The starting design was a 70-residue minibinder whose two helices lay against a mostly helical surface of an antitoxin SocA-like Panacea domain-containing protein, possibly represented here by a single domain. All structures and binding outcomes below were computed, not measured.

Target sequence: MVGNNLNLKPAKYDASSIAKYLLSLDPNREYFENKRAKNEITSATITTGNFRLNQMLYLIQILYYLKYERLLFNDKFYAWENGMVIYSVYTHFSSLYYNVNGKNIKNIEDGRIKTFISKCFNYLKTNSDRVLQEFAFTDPVWTSTWGRSSQPEVNFTDKENIGIYRQCCSR

Starting binder: MIAAILAFAIELLREVLREERRLDRRYRRRRRSGRDDREYRRERRRIERRRRELFKLVINAYGEALLRDV

A model of the two together, with the target as the first chain:
């Protein structure tokens, strides 16, 4: 029963629900832009809004866990070339952007969760893409995972991974 | 303001990453001896410790900005 994973309650939502809410906070898509640009650090061509959405989800999950000792969403991260991504959000960015399948994505009903996400969005959107990406690149979880063969999956509930974030934020 | 602290910490992290890349390039060009290997590993460990401390500072800055309010 006891292993490397913490025994956390499953989250109410999938990452797609959090992403849907985040996008609703940016209705004109001024932040989550559907345009391609060359990444300043890696030189890879990426979709700017997709990058921003995934880095924001990554930070929000960490911050939510640190505040509430609970998961905001159950989806796993992947340590990829340009940072952390959630596969389902990353691969379906266009559908999320245009809200094509929105009615099939569970809405967030919890006011406290909405307030938390809105607060994170309003602050994190003032951070440059470089800042967001370099945060990911300095994360020991990312650096120890990136470049592994096959799938560079990050299990957030793994004791070693959560332990890193808890040690960084002890007060 | 927390934003200023965060921007400063990220700039320091950028510099550490550049230092790491310079170290890797220098080692690869030299590639001469076991002493060079030992010095390289020592310096990489120093840089990695610095990165970890700066990452902690950045997470704490985000926490201060976002987690204190009621």
């Amino acid at each position: 029963m006891v292993g490397n994973n913490l025994n956390l309650k499953p989250a109410k939502y999938d990452a797609s629900s959090i992403a849907k809410y985040l996008l609703s906070l940016d209705p004109n898509r001024e932040y989550f832009e559907n345009k391609r640009a060359k990444n300043e650090i890696t030189s890879a061509t990426i979709t700017t809004g997709n990058f921003r959405l995934n880095q924001m989800l990554y930070l929000i999950q960490i911050l939510y866990y640190l505040k509430y000792e609970r998961l905001l969403f159950n989806d796993k991260f992947y340590a990829w070339e340009n940072g952390m991504v959630i596969y389902s959000v990353y691969t379906h960015f266009s559908s999320l952007y245009y809200n094509v399948n929105g009615k099939n994505i569970k809405n967030i009903e919890d006011g406290r969760i909405k307030t938390f996400i809105s607060k994170c969005f309003n602050y994190l959107k003032t951070n440059s893409d470089r800042v967001l990406q370099e945060f990911a690149f300095t994360d020991p979880v990312w650096t120890s995972t990136w470049g592994r063969s096959s799938q560079p999956e990050v299990n957030f509930t793994d004791k070693e991974n959560i332990g890193i974030y808890r040690q960084c934020c002890s007060r | 303001m927390i934003a200023a602290i965060l921007a400063f910490a990220i700039e320091l992290l950028r510099e550490v990453l550049r230092e790491e890349r310079r170290l890797d390039r220098r080692y690869r060009r030299r590639r001469r001896s076991g002493r060079d290997d030992r010095e390289y590993r020592r310096e990489r460990r120093r840089i990695e410790r610095r990165r970890r401390e700066l990452f902690k500072l950045v997470i704490n800055a985000y926490g201060e900005a976002l987690l204190r309010d009621v």

The binder's first helix presented I10, L13, R14 and L17 to the target stretch from R130 to T138. Its second helix ran along a longer surface: F55, V58 and I59 gathered around target F135, Y62, A65 and L66 met target Y123, and L67 reached target L63, K67 and F116.

Each variant carried one or more swaps in the binder and was compared with the template, meaning the best design up to that point.

## Variant 1: L66M

Binder L66, near the end of the second helix, packed against target K119, C120 and Y123, and its backbone hydrogen-bonded to K119. With L66M in place, predicted binding was weaker than for the template. The variant could not be placed reliably on the target, so its contacts were unknown. Methionine is also hydrophobic, but its longer, flexible chain may have fitted less well than leucine.

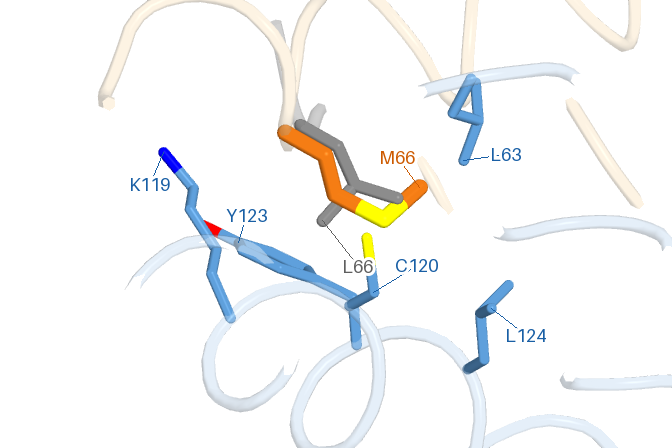
L66M beside target K119, C120 and Y123, with the old side chain gray, the new one orange and target residues blue. Each close-up shows one of several predicted models, with close polar atoms joined by dashes; the description keeps to bonds found in a majority of the models.

## Variant 2: I2L/A65P/L66Q

Binder I2 only grazed target Y123, while A65 and L66 both rested against it. Relative to the template, I2L/A65P/L66Q weakened the modelled interaction. No dependable pose emerged. Proline disrupts helical hydrogen bonding and glutamine brings a polar group to a largely hydrophobic site, so either could have contributed.

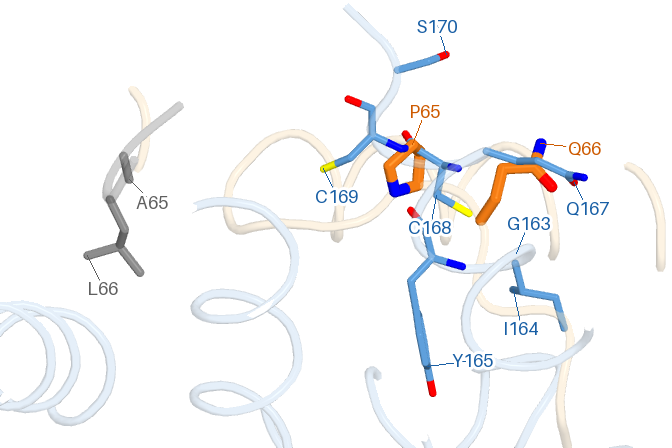
A65P and L66Q overlaid on the earlier design's pose, with target residues G163 to Y165 and Q167 to S170.

## Variant 3: L66A

Here the leucine lying against target K119, C120 and Y123 was cut back to a methyl group. Predicted binding deteriorated versus the template, and the binder's position was uncertain. Alanine suits a helix well, so lost packing was the likelier cause. Together with L66M, this suggested that the site cared about both size and shape.

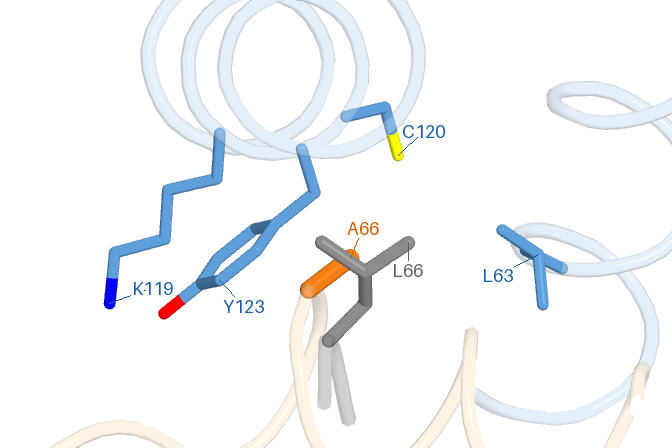
L66A with target L63, K119, C120 and Y123.

## Variant 4: A3Q/I59P/L67I

Binder A3 brushed target Y123, I59 sat on target F135 and C168, and L67 met target L63, K67 and F116. Should A3Q/I59P/L67I be made, recognition of the target was expected to deteriorate. The model gave no trustworthy arrangement. A proline within the main contact helix was the obvious suspect, although it was not tested alone.

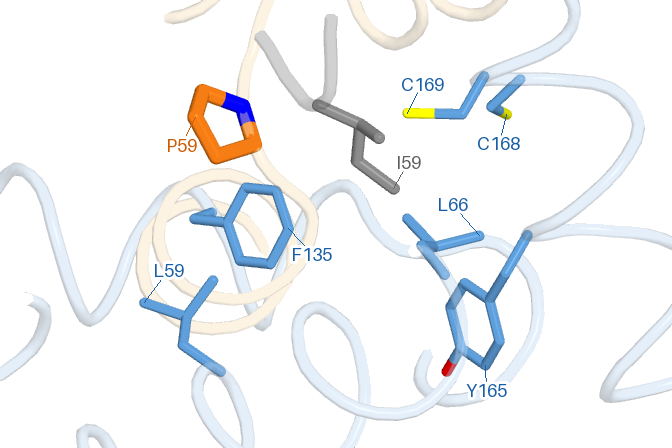
I59P overlaid on the earlier design's pose, with target F135, Y165 and C168.

## Variant 5: I10V/L17F/K56Y

Binder I10 touched target V131, L17 touched target E134, and K56 lay against target C168. With I10V/L17F/K56Y in place, modelled binding was weaker than for the template. The docking was again unresolved. Shrinking one side chain while adding two rings may have upset the fit, but the effects could not be separated.

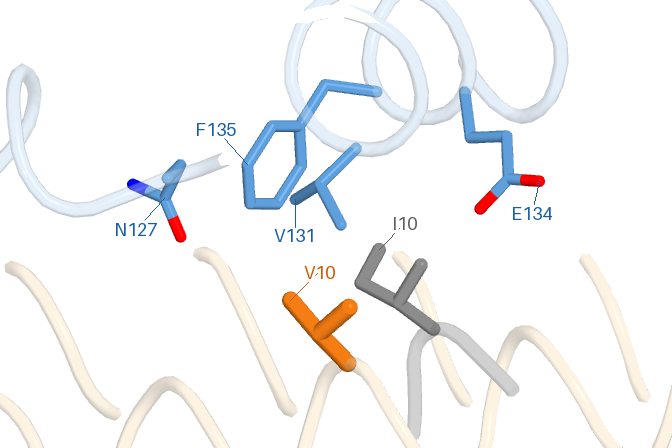
I10V with target N127, V131, E134 and F135.

## Variant 6: L6A

Binder L6, early in the first helix, made only glancing contact with target Y123 and N127. Relative to the template, L6A made the predicted interaction weaker, leaving no well-defined pose. Such faint contacts did not explain the loss; the leucine may have helped hold the binder's helices together.

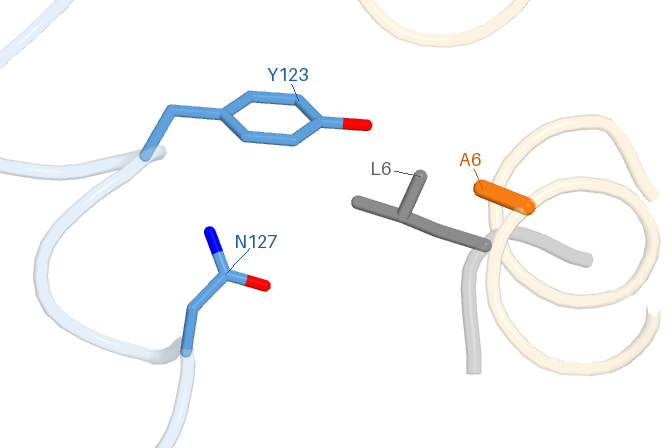
L6A with target Y123 and N127.

## Variant 7: R14D/L66D/L67D

Binder R14 formed a salt bridge with target E134 while lying close to the like-charged R130. Binder L66 and L67 covered the target patch around F116, C120 and L63. With three aspartates substituted, computed binding deteriorated versus the template, and no convincing complex formed. Despite the nearby target lysines, putting short, charged side chains on a hydrophobic patch was probably costly.

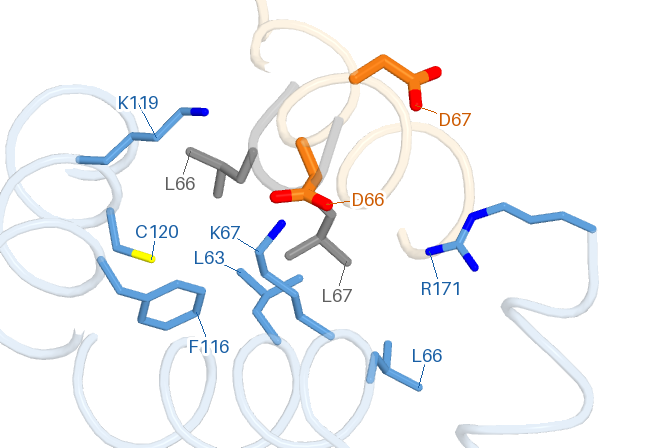
L66D and L67D overlaid on the earlier design's pose, with target L63, K67, F116, K119 and C120.

## Variant 8: I10F

Binder I10 had a single packing partner, target V131. Should I10F be made, recognition of the target was predicted to improve greatly, and this variant became the template.

The new ring lay against target E134 and F135. Elsewhere, binder R51 gained a hydrogen bond to target T143 and binder L67 reached target L66, while binder R14 and F55 lost their packing on target R130 and C168, respectively. The larger aromatic side chain probably filled the space between the first helix and the target more completely.

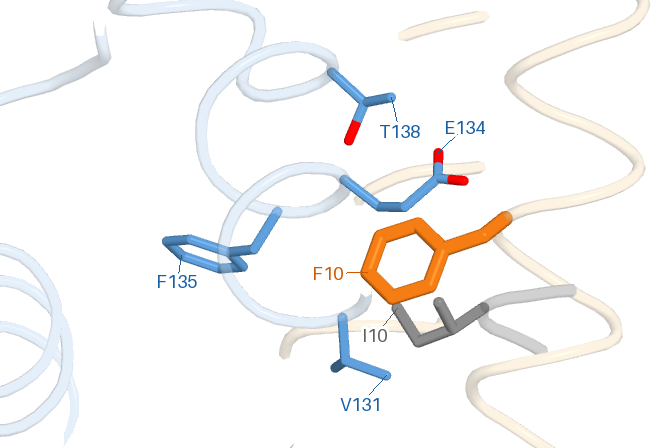
I10F with target V131, E134, F135 and T138.

## Variant 9: R51K/N60D/L66H

In the new template, binder R51 hydrogen-bonded to target T143, N60 lay on target C168, and L66 touched target K119, C120, Y123 and L124. With R51K/N60D/L66H in place, predicted binding was far weaker than for the template. No reliable pose was found. A polar histidine at 66 fitted the pattern of earlier losses there, but the other swaps could have shared responsibility.

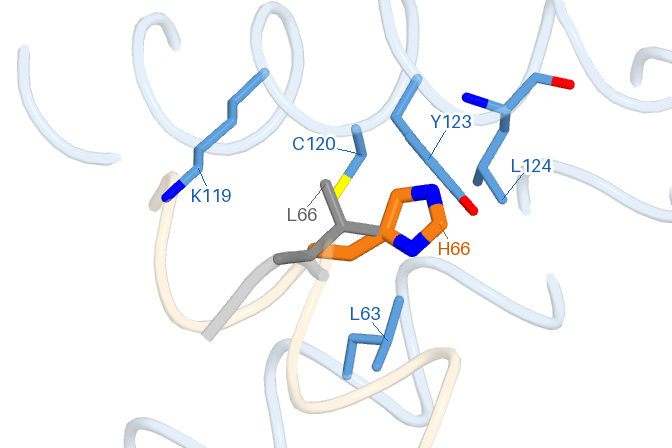
L66H overlaid on the earlier design's pose, with target K119, C120, Y123 and L124.

## Variant 10: I2M/L6W/L66I

Binder I2 skimmed target Y123, L6 skimmed target N127 and V131, and L66 occupied its usual site beside target C120. Relative to the template, I2M/L6W/L66I weakened the computed interaction.

M2 made no lasting contact, W6 only grazed target Y123, and I66 kept all of leucine's partners. Binder R51 and K56 picked up target P140 and I164, respectively, but binder L67 lost its backbone hydrogen bond to target K67. Isoleucine's branching near the backbone may have disturbed the helix end, though the bulky tryptophan was another candidate.

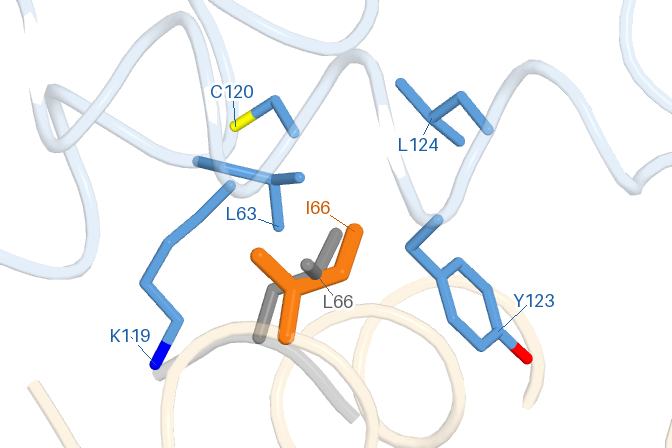
L66I with target K119, C120, Y123 and L124.

## Variant 11: D69N

Binder D69, in the tail after the second helix, formed a salt bridge with target K67 in this template. On changing it to asparagine, predicted binding deteriorated. N69 merely brushed target K119. Because the swap removed the charge while keeping nearly the same size, the lost attraction to the target's lysines was the likely cause.

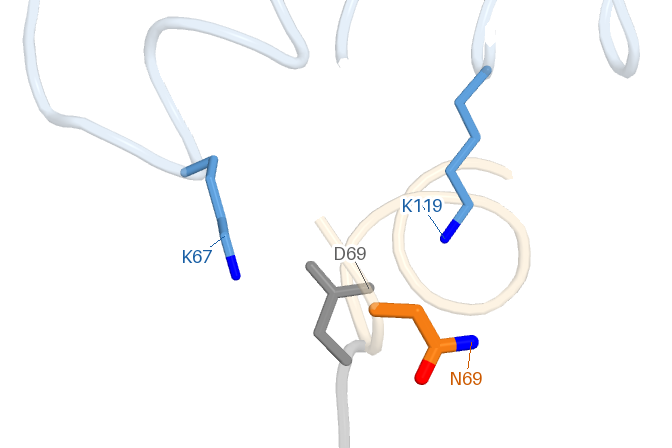
D69N with target K67 and K119.

## Variant 12: R51K/K56I/L67F

Binder R51 hydrogen-bonded to target T143, and K56 lightly touched target I164, Q167 and C168. Binder L67 packed against target L63, L66, K67 and F116, with a backbone hydrogen bond to K67. Should R51K/K56I/L67F be made, recognition of the target was expected to improve greatly. All three swaps joined I10F in the template.

K51 hydrogen-bonded to the backbone of target F137 and lay on T138. I56 settled against target Q167 and C168, and F67 met target L63, K67 and F116 without the backbone bond. The first helix also adjusted: binder L6, L13 and L17 gained target Y123, F135 and E134, respectively, while F10 lost E134 and F135.

Better hydrophobic packing at 56 and 67 was a plausible explanation, but no swap could be credited alone. R51K had also appeared in the far weaker variant 9, showing how little a combined outcome reveals about one member.

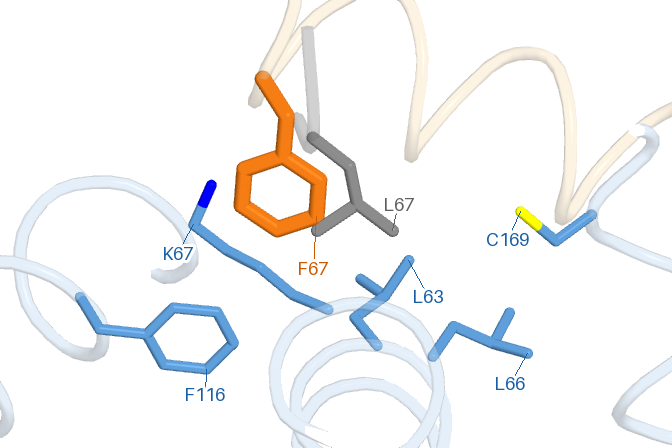
L67F with target L63, L66, K67 and F116.

## Variant 13: Y62S

Binder Y62 packed among target L59, L63, Y123 and L124 and hydrogen-bonded to target N127. With Y62S in place, modelled binding was far weaker than for the template.

Serine touched and hydrogen-bonded to target Y123 but reached none of the leucines. Binder F55 also lost target Y165, and F67 lost target L63. A replacement hydrogen bond apparently could not compensate for emptying the space the ring had filled.

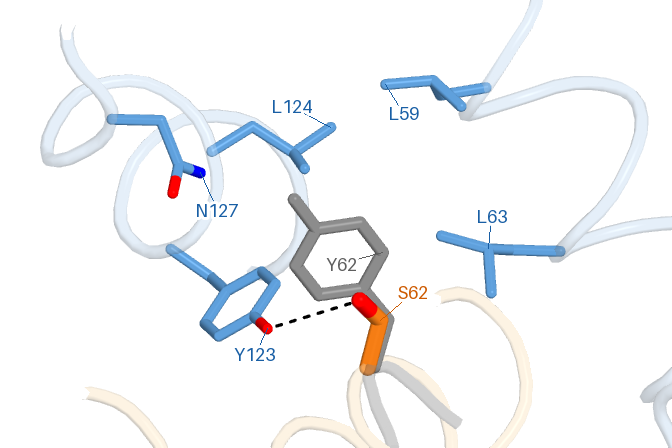
Y62S with target L59, L63, Y123, L124 and N127.

## Variant 14: N60Q

Binder N60 hydrogen-bonded to the backbone of target C168. Relative to the template, N60Q left the predicted interaction about the same, and it was not adopted. The longer amide rested on C168 without that bond, and binder F55 lost target Y165. The bond therefore seemed dispensable, or was offset by the new packing.

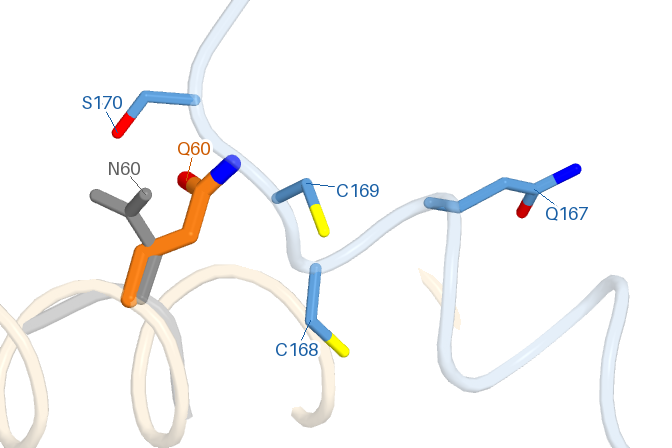
N60Q with target Q167, C168, C169 and S170.

## Variant 15: E48D

Binder E48, on the second helix, only just reached target T143. With the shorter acid, computed binding held steady, and the template was kept. D48 made the same faint contact, as might be expected for a conservative swap at the rim.

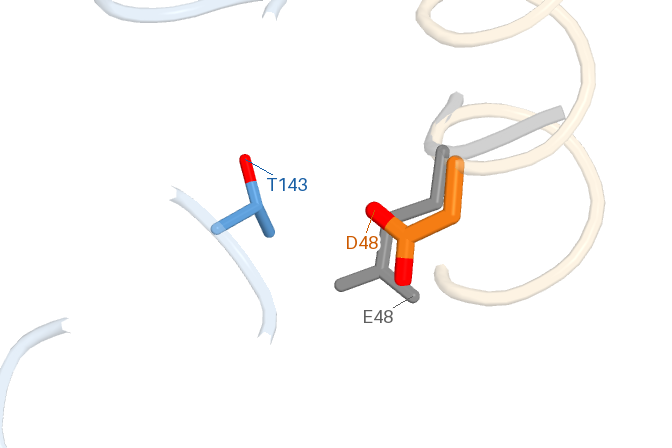
E48D with target T143.

## Variant 16: I59V/Y62S/V70L

Binder I59 touched target I62, F135 and C168, Y62 filled its leucine-lined site beside target Y123, and the terminal V70 had no persistent partner. Should I59V/Y62S/V70L be made, recognition of the target was predicted to deteriorate sharply.

V59 lost target I62, S62 again reached only target Y123, and L70 gained target K119. Binder L13, F55 and A65 each lost a contact too. Y62S alone had produced a large predicted loss, so it probably accounted for much of this one.

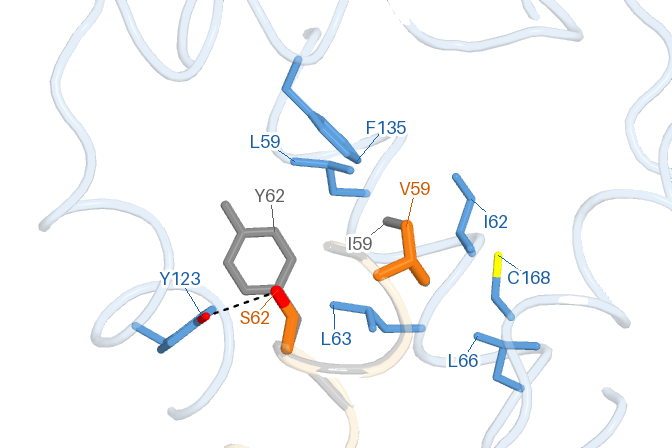
I59V and Y62S with target L59, I62, L63, Y123, F135 and C168.

## Variant 17: F8R/E43D/F55W

Binder F8 and E43 had no regular contact with the target, whereas F55 lay among target F135, D139, P140, Y165 and C168. With F8R/E43D/F55W in place, predicted binding was about the same as for the template, which stayed unchanged.

R8 and D43 remained outside the interface. W55 kept phenylalanine's partners and added target I62 and T138, and binder L17 also reached T138. The site appeared to accept a larger ring, though the extra contacts brought no net gain in this combination.

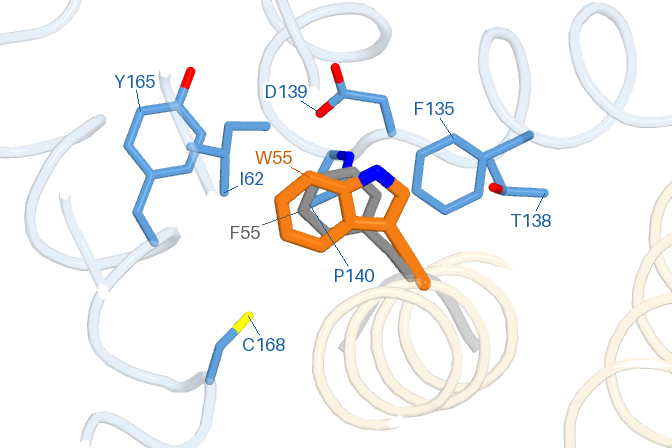
F55W with target I62, F135, T138, P140, Y165 and C168.

## Variant 18: R14E

Binder R14 still formed its salt bridge with target E134, close to target R130. Relative to the template, R14E made the modelled interaction neither stronger nor weaker, and it was not carried forward. E14 still lay against E134, now as a like charge, but the clash of charges with R130 was gone. With both signs nearby on the target, either binder charge probably met a compromise.

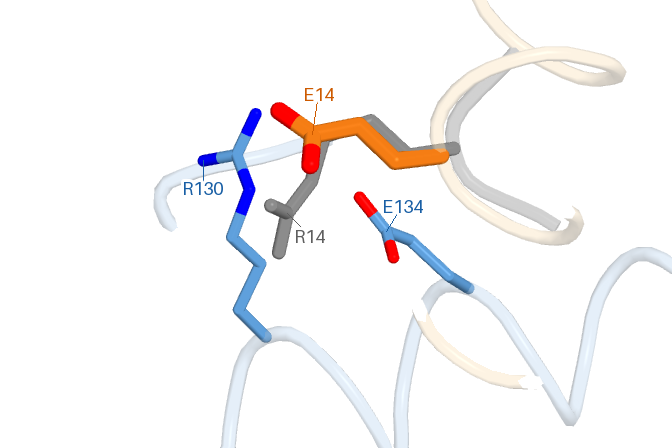
R14E with target R130 and E134.

## The resulting design

The best design overall was variant 12, carrying I10F/R51K/K56I/L67F. Its predicted binding was far better than the starting design's, and its interface was modelled with confidence.

Final binder: MIAAILAFAFELLREVLREERRLDRRYRRRRRSGRDDREYRRERRRIERRKRELFILVINAYGEALFRDV

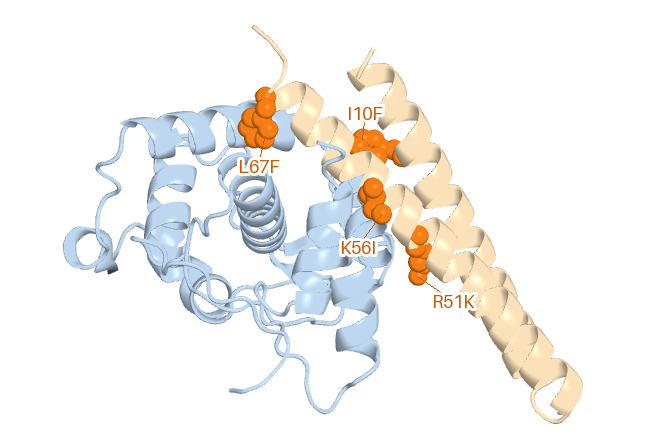
The whole final complex, with the target pale blue, the binder pale orange and the side chains that differ from the start as orange spheres.

## What the predictions favored

The predictions favored a hydrophobic stripe along the binder's second helix. It comprised an aromatic ring at 55 and aliphatic residues at 58 and 59 around target F135, tyrosine at 62 among the target's leucines, and leucine at 66 against target K119, C120 and Y123. Isoleucine at 56, phenylalanine at 67 and lysine at 51 were favored as a set. On the first helix, phenylalanine at 10 gave the one large predicted gain traceable to a single swap, and leucine at 6 was preferred to alanine.

Among polar positions, aspartate at 69 was preferred to its neutral amide, while 14, 48 and 60 each tolerated a single swap. The predictions argued most clearly against shrinking Y62 or replacing L66, since every variant that did either fared worse. Prolines in the contact helix and charges on the hydrophobic stripe also looked best avoided, although these were tested only alongside other swaps.